Researcher: The target is a DUF3168 domain-containing protein from Microbacterium, possibly a single domain of it: MTSWLTDERQEVADLLTEAGFSGTVHVPSVPLPPLAMVLPGSPYLDEGELFGERAMRLDIWVVAGQGDTPSLADGLDEQIAGIVQTLEGDGITVESVAQPITWKPANGSENLVSIISVRLLVRPPALTT

The starting design is a 63-residue minibinder: SGELSEEELEILESIMQYGDMVMQIAEMYENGDENVSEEHLKRSIESFRNFTPEMLEELAALQ

Predicted complex (target, then binder):
């Protein structure tokens, strides 16, 4: 009972979660790293390549977890590498990976975050029924 | 009850937290952070404007 746009983002979040990268379509008030937030990109919808298709862009905010690595930056590099491999393995185009920034959620500590910008082809429901 | 469910609260909090993310990007831009351009800020605002209606639609679907 959500919009088809949210459903498309949820499919990507589920793909990441199945690959071990805690995907979500929300921005949690208390984010628990490691986390991948699958958010709208810019432009969110664009012309597709074939009739009946649209290009959808997403910005995936990767919130770093250190895990067993020596540093938070090394942990982030591992998350990015795995996420890129997962997305490209499913036919999603990775357009860029931004240099990390800090982000402090309202109810938490500072986090190291990178944004993976991606493009995928989608078929709006009215064209696929 | 007449109060919001945990799911409804999560959606509302998600909108607020995303807005805070955009405000932090704006602050980085104002402070001259080399990783944040004016175009990056404008795109972040556009993304937030696309996110908010989707979340409100999700909230409405829970009623």
């Amino acid at each position: 009972m959500t919009s088809w746009l949210t459903d498309e983002r949820q499919e990507v979040a589920d793909l990441l979660t199945e690959a071990g990268f805690s995907g979500t379509v929300h921005v949690p008030s208390v984010p628990l790293p490691p986390l991948a937030m699958v958010l709208p990109g810019s432009p969110y919808l664009d012309e597709g390549e074939l009739f009946g298709e649209r290009a959808m862009r997403l910005d995936i905010w990767v919130v770093a977890g250190q895990g067993d690595t020596p540093s938070l930056a090394d942990g982030l590099d591992e998350q990015i590498a795995g996420i890129v491999q997962t997305l490209e393995g499913d036919g999603i185009t990775v357009e860029s990976v931004a240099q990390p920034i800090t982000w402090k959620p309202a109810n938490g500590s500072e986090n190291l975050v990178s944004i993976i910008s991606v493009r995928l082809l989608v078929r709006p429901p009215a064209l696929t029924t | 009850s007449g109060e919001l469910s945990e799911e409804e609260l999560e959606i509302l909090e998600s909108i607020m937290q995303y807005g805070d993310m955009v405000m932090q990007i704006a602050e980085m831009y104002e402070n001259g952070d080399e990783n944040v351009s004016e175009e990056h800020l404008k795109r972040s605002i556009e993304s937030f404007r696309n996110f908010t209606p989707e979340m409100l639609e999700e909230l409405a679907a829970l009623q």

How does it sit?

Modeller: Every structure here is computed, and every verdict on binding is a prediction rather than a measurement. The binder lays two helices against the target. On its first helix, Y18, M21, I25 and M28 cover a hydrophobic surface made of target V27, M37, L39, W61, I101 and W103, while E13, S14 and Q17 hydrogen-bond to the target loop from V27 to S29. On the second helix, binder F51 rests against target R9, L39 and P40, and binder E54 and E58 make polar contacts toward the target's N-terminal end.

Researcher: Would M28L+F51E be expected to raise or lower binding, relative to the start?

Modeller: Lower it, most likely. On the first helix, L28 loses methionine's contact with target I101 and only grazes T102. On the second, E51 forms a salt bridge to target R9 and a hydrogen bond to H26, but leaves L39. The new polar bonds may not repay the lost hydrophobic contact, though neither mutation can be blamed separately. The start remains the working design.

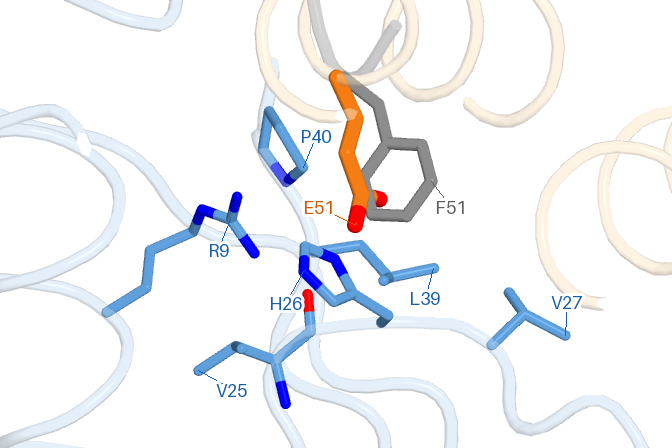
F51E beside target R9, H26, L39 and P40, with the old side chain in gray, the new one in orange and target residues in blue. Only one of the repeated predictions is pictured each time, with dashes for its possible hydrogen bonds; some don't hold up in repeat predictions, and the text doesn't count them.

Researcher: What is the binding consequence of S14F?

Modeller: Greatly reduced binding, by prediction. Binder S14 lies against target V27 and hydrogen-bonds to its backbone. With phenylalanine, no reliable placement of the binder emerges, so there are no new contacts to read. Plausibly the ring is too bulky for this close approach, and it has no hydroxyl to offer.

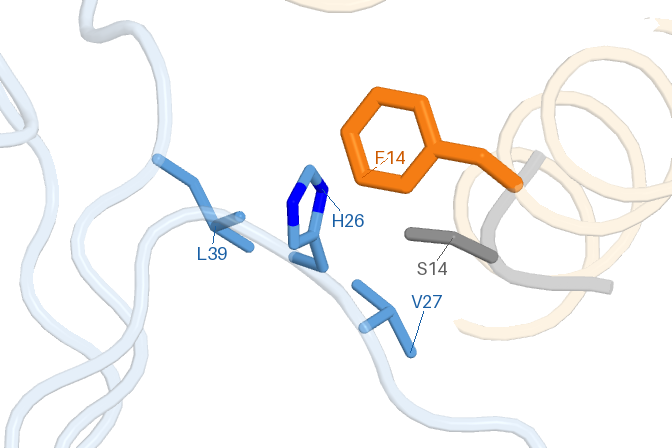
S14F with target H26, V27 and L39.

Researcher: Can E54P be regarded as beneficial?

Modeller: No, it is predicted to be highly detrimental. Binder E54 forms a salt bridge with target R9, hydrogen-bonds to T6 and Y44, and leans on L5. The proline variant has no dependable bound arrangement. Proline removes the carboxylate and may also distort the second helix.

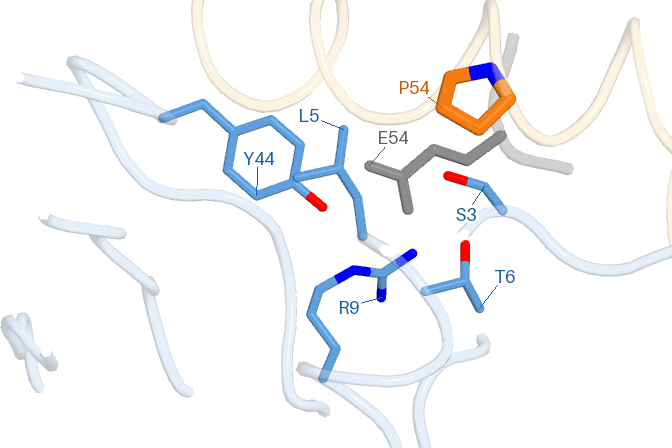
E54P with target L5, T6, R9 and Y44.

Researcher: Should H40F be considered a gain-of-binding mutation?

Modeller: Yes, the predicted gain is large. Binder H40, on the second helix, has no consistent contact with the target, whereas phenylalanine reaches target I101 and I115. A nonpolar ring probably suits these strand isoleucines better than a polar imidazole does. H40F enters the working design.

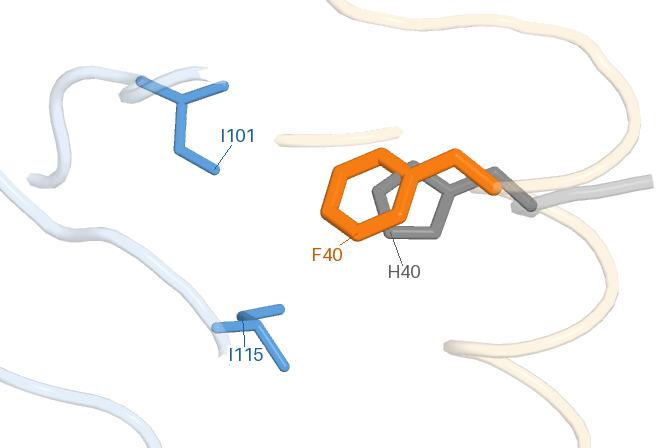
H40F with target I101 and I115.

Researcher: How does S47G fare against the working design?

Modeller: It is predicted to fare better. Binder S47, on the second helix, hydrogen-bonds to target D59 and the backbone of P40. Glycine gives that up and just brushes P40, while binder F51 picks up contact with target R9. Perhaps removing the side chain lets the helix settle more favorably, but the contacts don't fully explain the gain. S47G is carried forward.

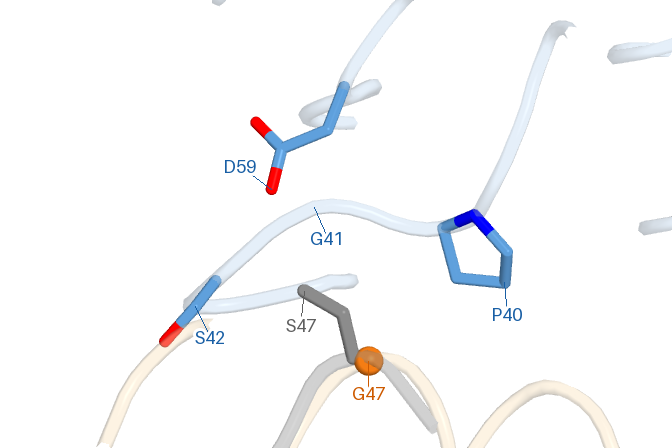
S47G with target P40, G41, S42 and D59.

Researcher: Should E58D go into affinity maturation?

Modeller: It is optional, since predicted binding seems unaffected. Near the end of the second helix, the shorter acid still touches target T2 but trades a hydrogen bond to H26 for bonds to T6 and the S3 backbone. Contacts elsewhere shift both ways. It looks like an even exchange, and the working design keeps E58.

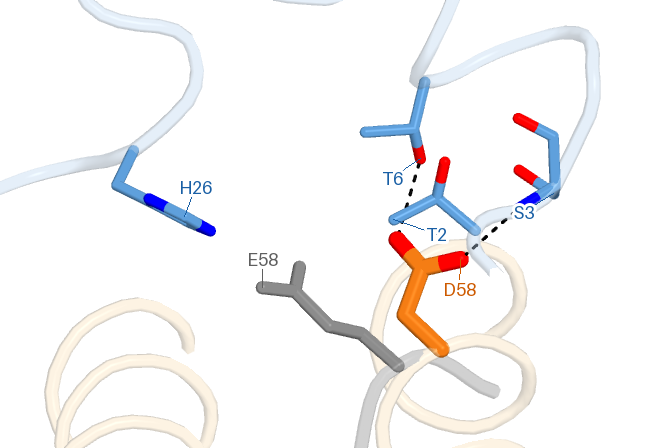
E58D with target T2, S3, T6 and H26.

Researcher: Would D20S be expected to raise or lower binding?

Modeller: Neither; it would likely leave binding unchanged. Binder D20, on the first helix, only skims target K104, and serine makes no lasting contact. Binder M21 also slips away from target V27 and M37, at no evident cost. The acid seems too peripheral to matter, and the working design stands.

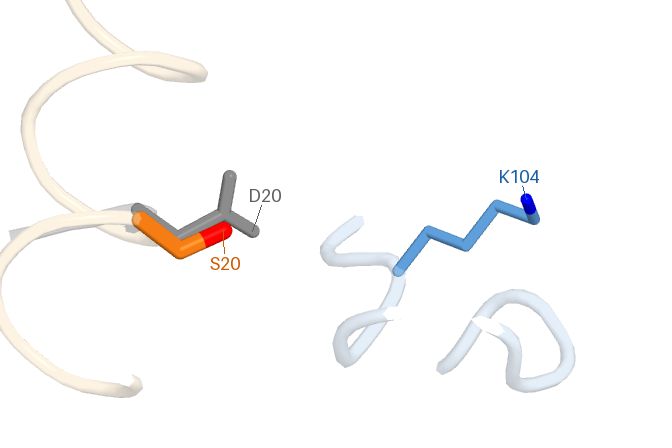
D20S with target K104.

Researcher: What does M21W mean for binding?

Modeller: Reduced binding is the prediction. Binder M21 reaches into the middle of the hydrophobic surface, meeting target V27, M37, W61 and W103. Tryptophan retains only W61 and W103. Its large, rigid ring may fit poorly where a flexible chain can adapt.

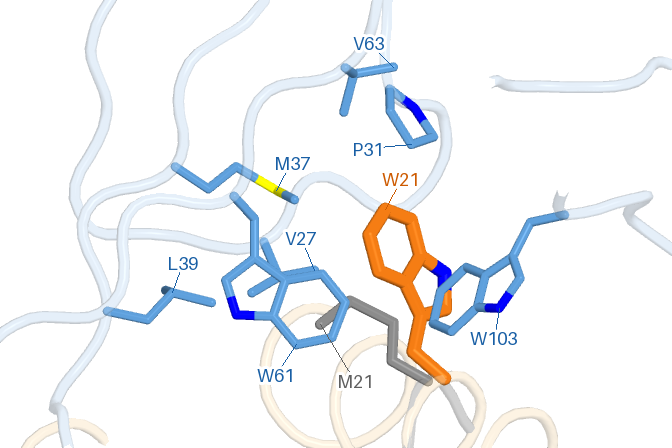
M21W with target V27, M37, W61 and W103.

Researcher: Is E54F beneficial for engaging the target?

Modeller: No, it is expected to be very detrimental. The ring still lies against target L5 and Y44, but the salt bridge to R9 and the hydrogen bonds to T6 and Y44 vanish. Binder F51, E57 and E58 lose contacts too. Phenylalanine suits a helix far better than proline does, so the missing carboxylate is the likely common cause at this position.

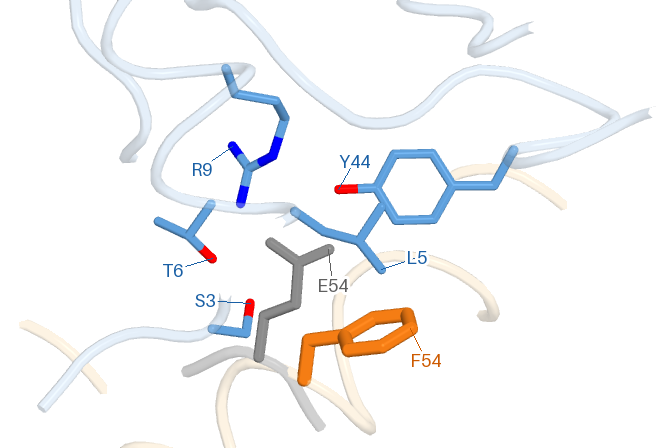
E54F with target L5, T6, R9 and Y44.

Researcher: Does F40I count as a gain of binding?

Modeller: No, it is neutral in the predictions. Binder F40 nestles against target I101 and I115, while isoleucine makes only glancing contact with A98 and I115. Both are nonpolar, unlike the original histidine, so hydrophobicity may matter more than a ring, though the contacts alone don't explain the tie. F40 stays.

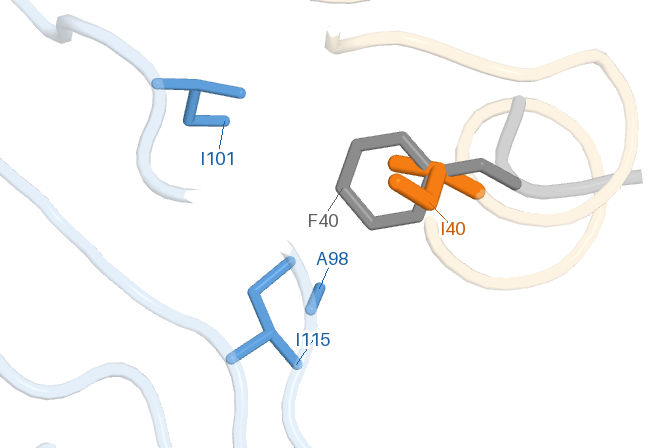
F40I with target A98, I101 and I115.

Researcher: How does R43S compare?

Modeller: About equally, as modelled. Binder R43, on the second helix, touches target S42, forms a salt bridge with D59 and hydrogen-bonds to S117. Serine keeps only a faint contact with S42. The arginine's bonds apparently add little, perhaps because water competes for them. R43 is retained.

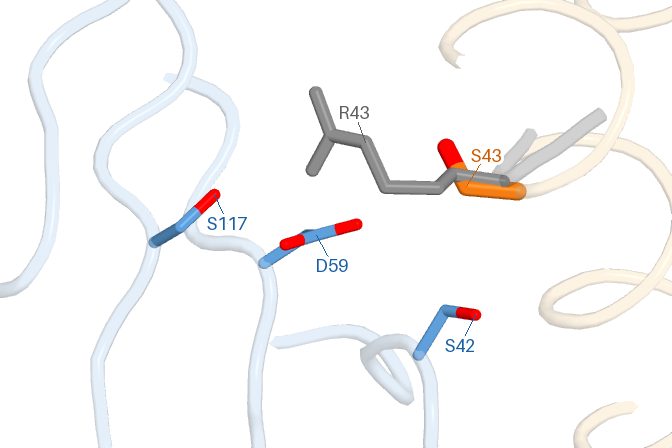
R43S with target S42, D59 and S117.

Researcher: Does E46D belong in a maturation round?

Modeller: It can go either way, with no expected effect on binding. Either acid at this second-helix position lies against target S42 and hydrogen-bonds to it, so the extra length seems unnecessary. Binder E58 loses touch with target T2 without apparent penalty. The working design keeps E46.

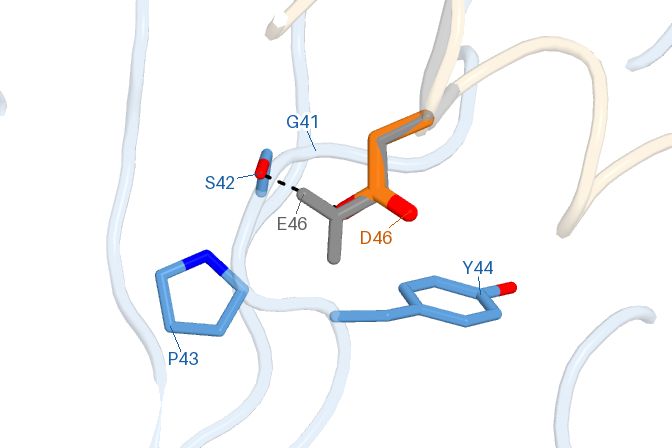
E46D with target S42 and neighboring G41, P43 and Y44.

Researcher: Is M21L likely to raise binding or lower it?

Modeller: Neither, according to the prediction. Binder L21 keeps target W61 and W103 and loses V27 and M37, just as tryptophan does. Those lost contacts therefore cannot by themselves explain the tryptophan result, which points instead to its bulk or shape. A medium-sized hydrophobic chain seems sufficient, and M21 stays.

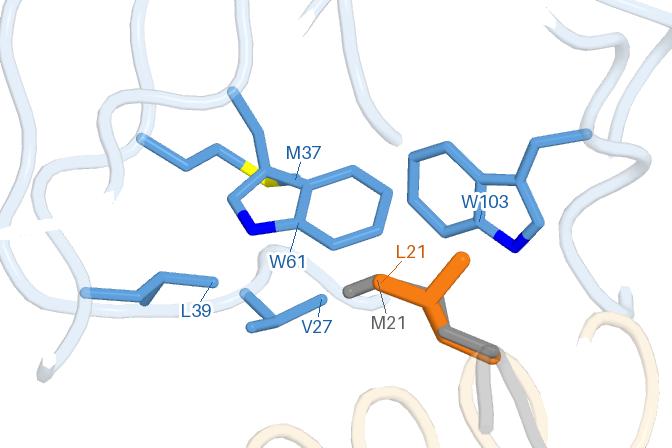
M21L with target V27, M37, W61 and W103.

Researcher: How would you summarize E13N?

Modeller: Unaltered predicted binding. On the first helix, asparagine preserves glutamate's hydrogen bond to target S29, though it no longer lies as snugly against it. A serine partner can bond with a neutral amide, so the charge appears dispensable. E13 remains.

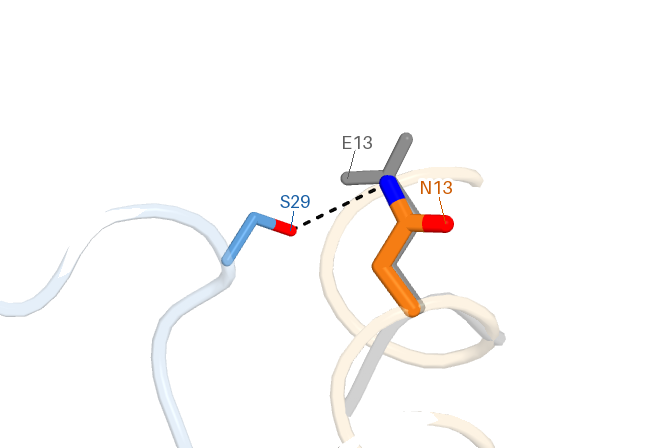
E13N with target S29.

Researcher: Can N50H be called beneficial?

Modeller: No, it is computed to be inconsequential. Binder N50, on the second helix, rests against target P40 and Y44, and histidine does the same. Both have flat polar ends that probably cover this spot similarly. The working design is unchanged.

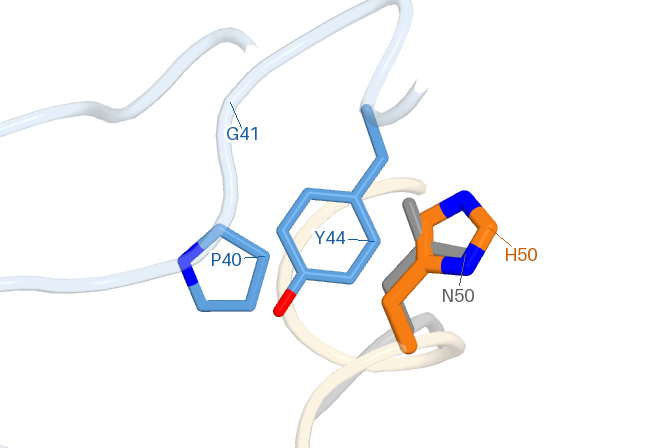
N50H with target P40, G41 and Y44.

Researcher: Should S44K+E58D be considered a gain-of-binding variant?

Modeller: Yes, it is predicted to gain binding. Binder S44, on the second helix, has no regular partner. Lysine reaches along target I115 and forms a salt bridge with D59, which binder R43 relinquishes. Binder D58 again swaps target H26 for T6 and the S3 backbone. Elsewhere, binder I25 and M28 add contacts with target I101 and T102 respectively, while binder F40 leaves I101.

E58D alone is neutral on this same design, which suggests that the lysine drives the gain, alone or with the aspartate's help. Its hydrocarbon stem and charged tip suit an isoleucine next to an acid. Both mutations join the working design.

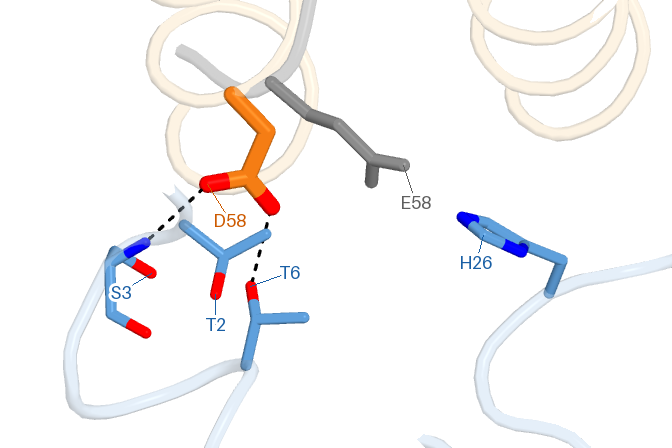
E58D with target T2, S3, T6 and H26.

Researcher: How does I25L fare next to that design?

Modeller: It is expected to fare about equally. Either side chain at this first-helix position meets target W61 and I101, and binder K44 draws a little closer to target D59. The hydrophobic surface seems indifferent to where the chain branches. I25 stays.

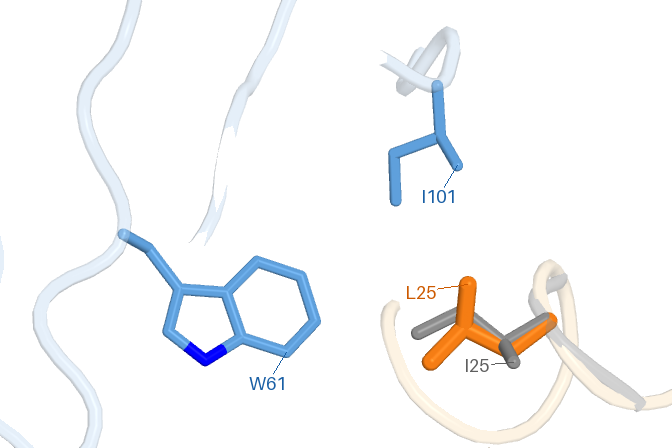
I25L with target W61 and I101.

Researcher: Should M28Q+F51S go into affinity maturation?

Modeller: No, it seems to undermine predicted binding severely. Binder Q28 hydrogen-bonds to the backbone of target T102 but abandons I101. Binder S51 keeps target P40 and loses R9 and L39. Binder S14, N50 and D58 also shed contacts. As with M28L+F51E, lost hydrophobic coverage is a plausible cause, but both steps change the same two positions, so their shares remain unknown.

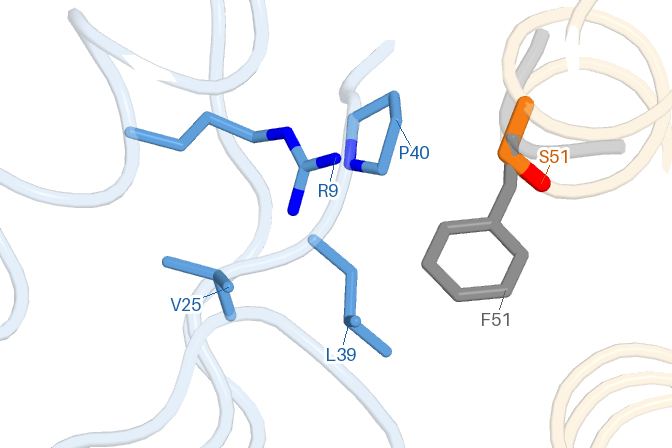
F51S with target R9, L39 and P40.

Researcher: Which design comes out best overall?

Modeller: The one carrying H40F+S44K+S47G+E58D, with a confidently modelled interface and far better predicted binding than the start: SGELSEEELEILESIMQYGDMVMQIAEMYENGDENVSEEFLKRKIEGFRNFTPEMLEDLAALQ

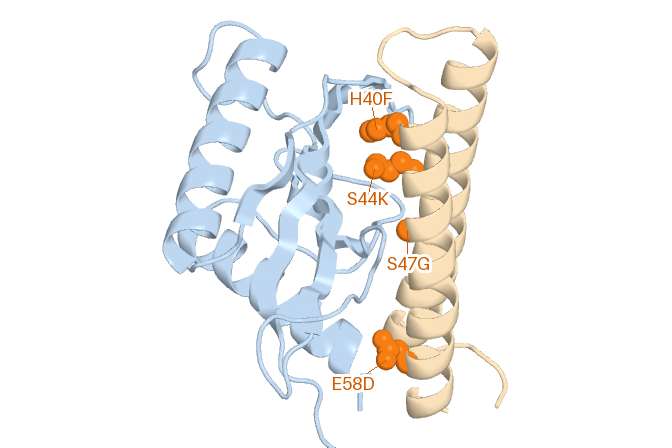
The final complex, with the target in pale blue, the binder in pale orange and side chains that differ from the start as orange spheres.

Researcher: What does this target want from a binder?

Modeller: The predictions favor hydrophobic coverage of its strands, supported by well-placed charges. On the binder's first helix, that means medium-sized nonpolar chains at 21 and 25, against target W61, W103 and I101, and a small serine at 14 beside the backbone of target V27.

On the second helix, they favor glutamate at 54, facing target T6, R9 and Y44, along with phenylalanine or isoleucine at 40 near target I115, and glycine at 47. Lysine at 44, paired with target D59, is favored in company with aspartate at 58. Binder M28 and F51 are best kept together, covering target I101, L39 and P40. Binder positions 13, 20, 43, 46 and 50 tolerate the polar replacements tried.

The predictions argue against bulky rings at binder positions 14 and 21, against removing the acid at 54, and against trading the hydrophobic contacts of M28 and F51 for polar bonds.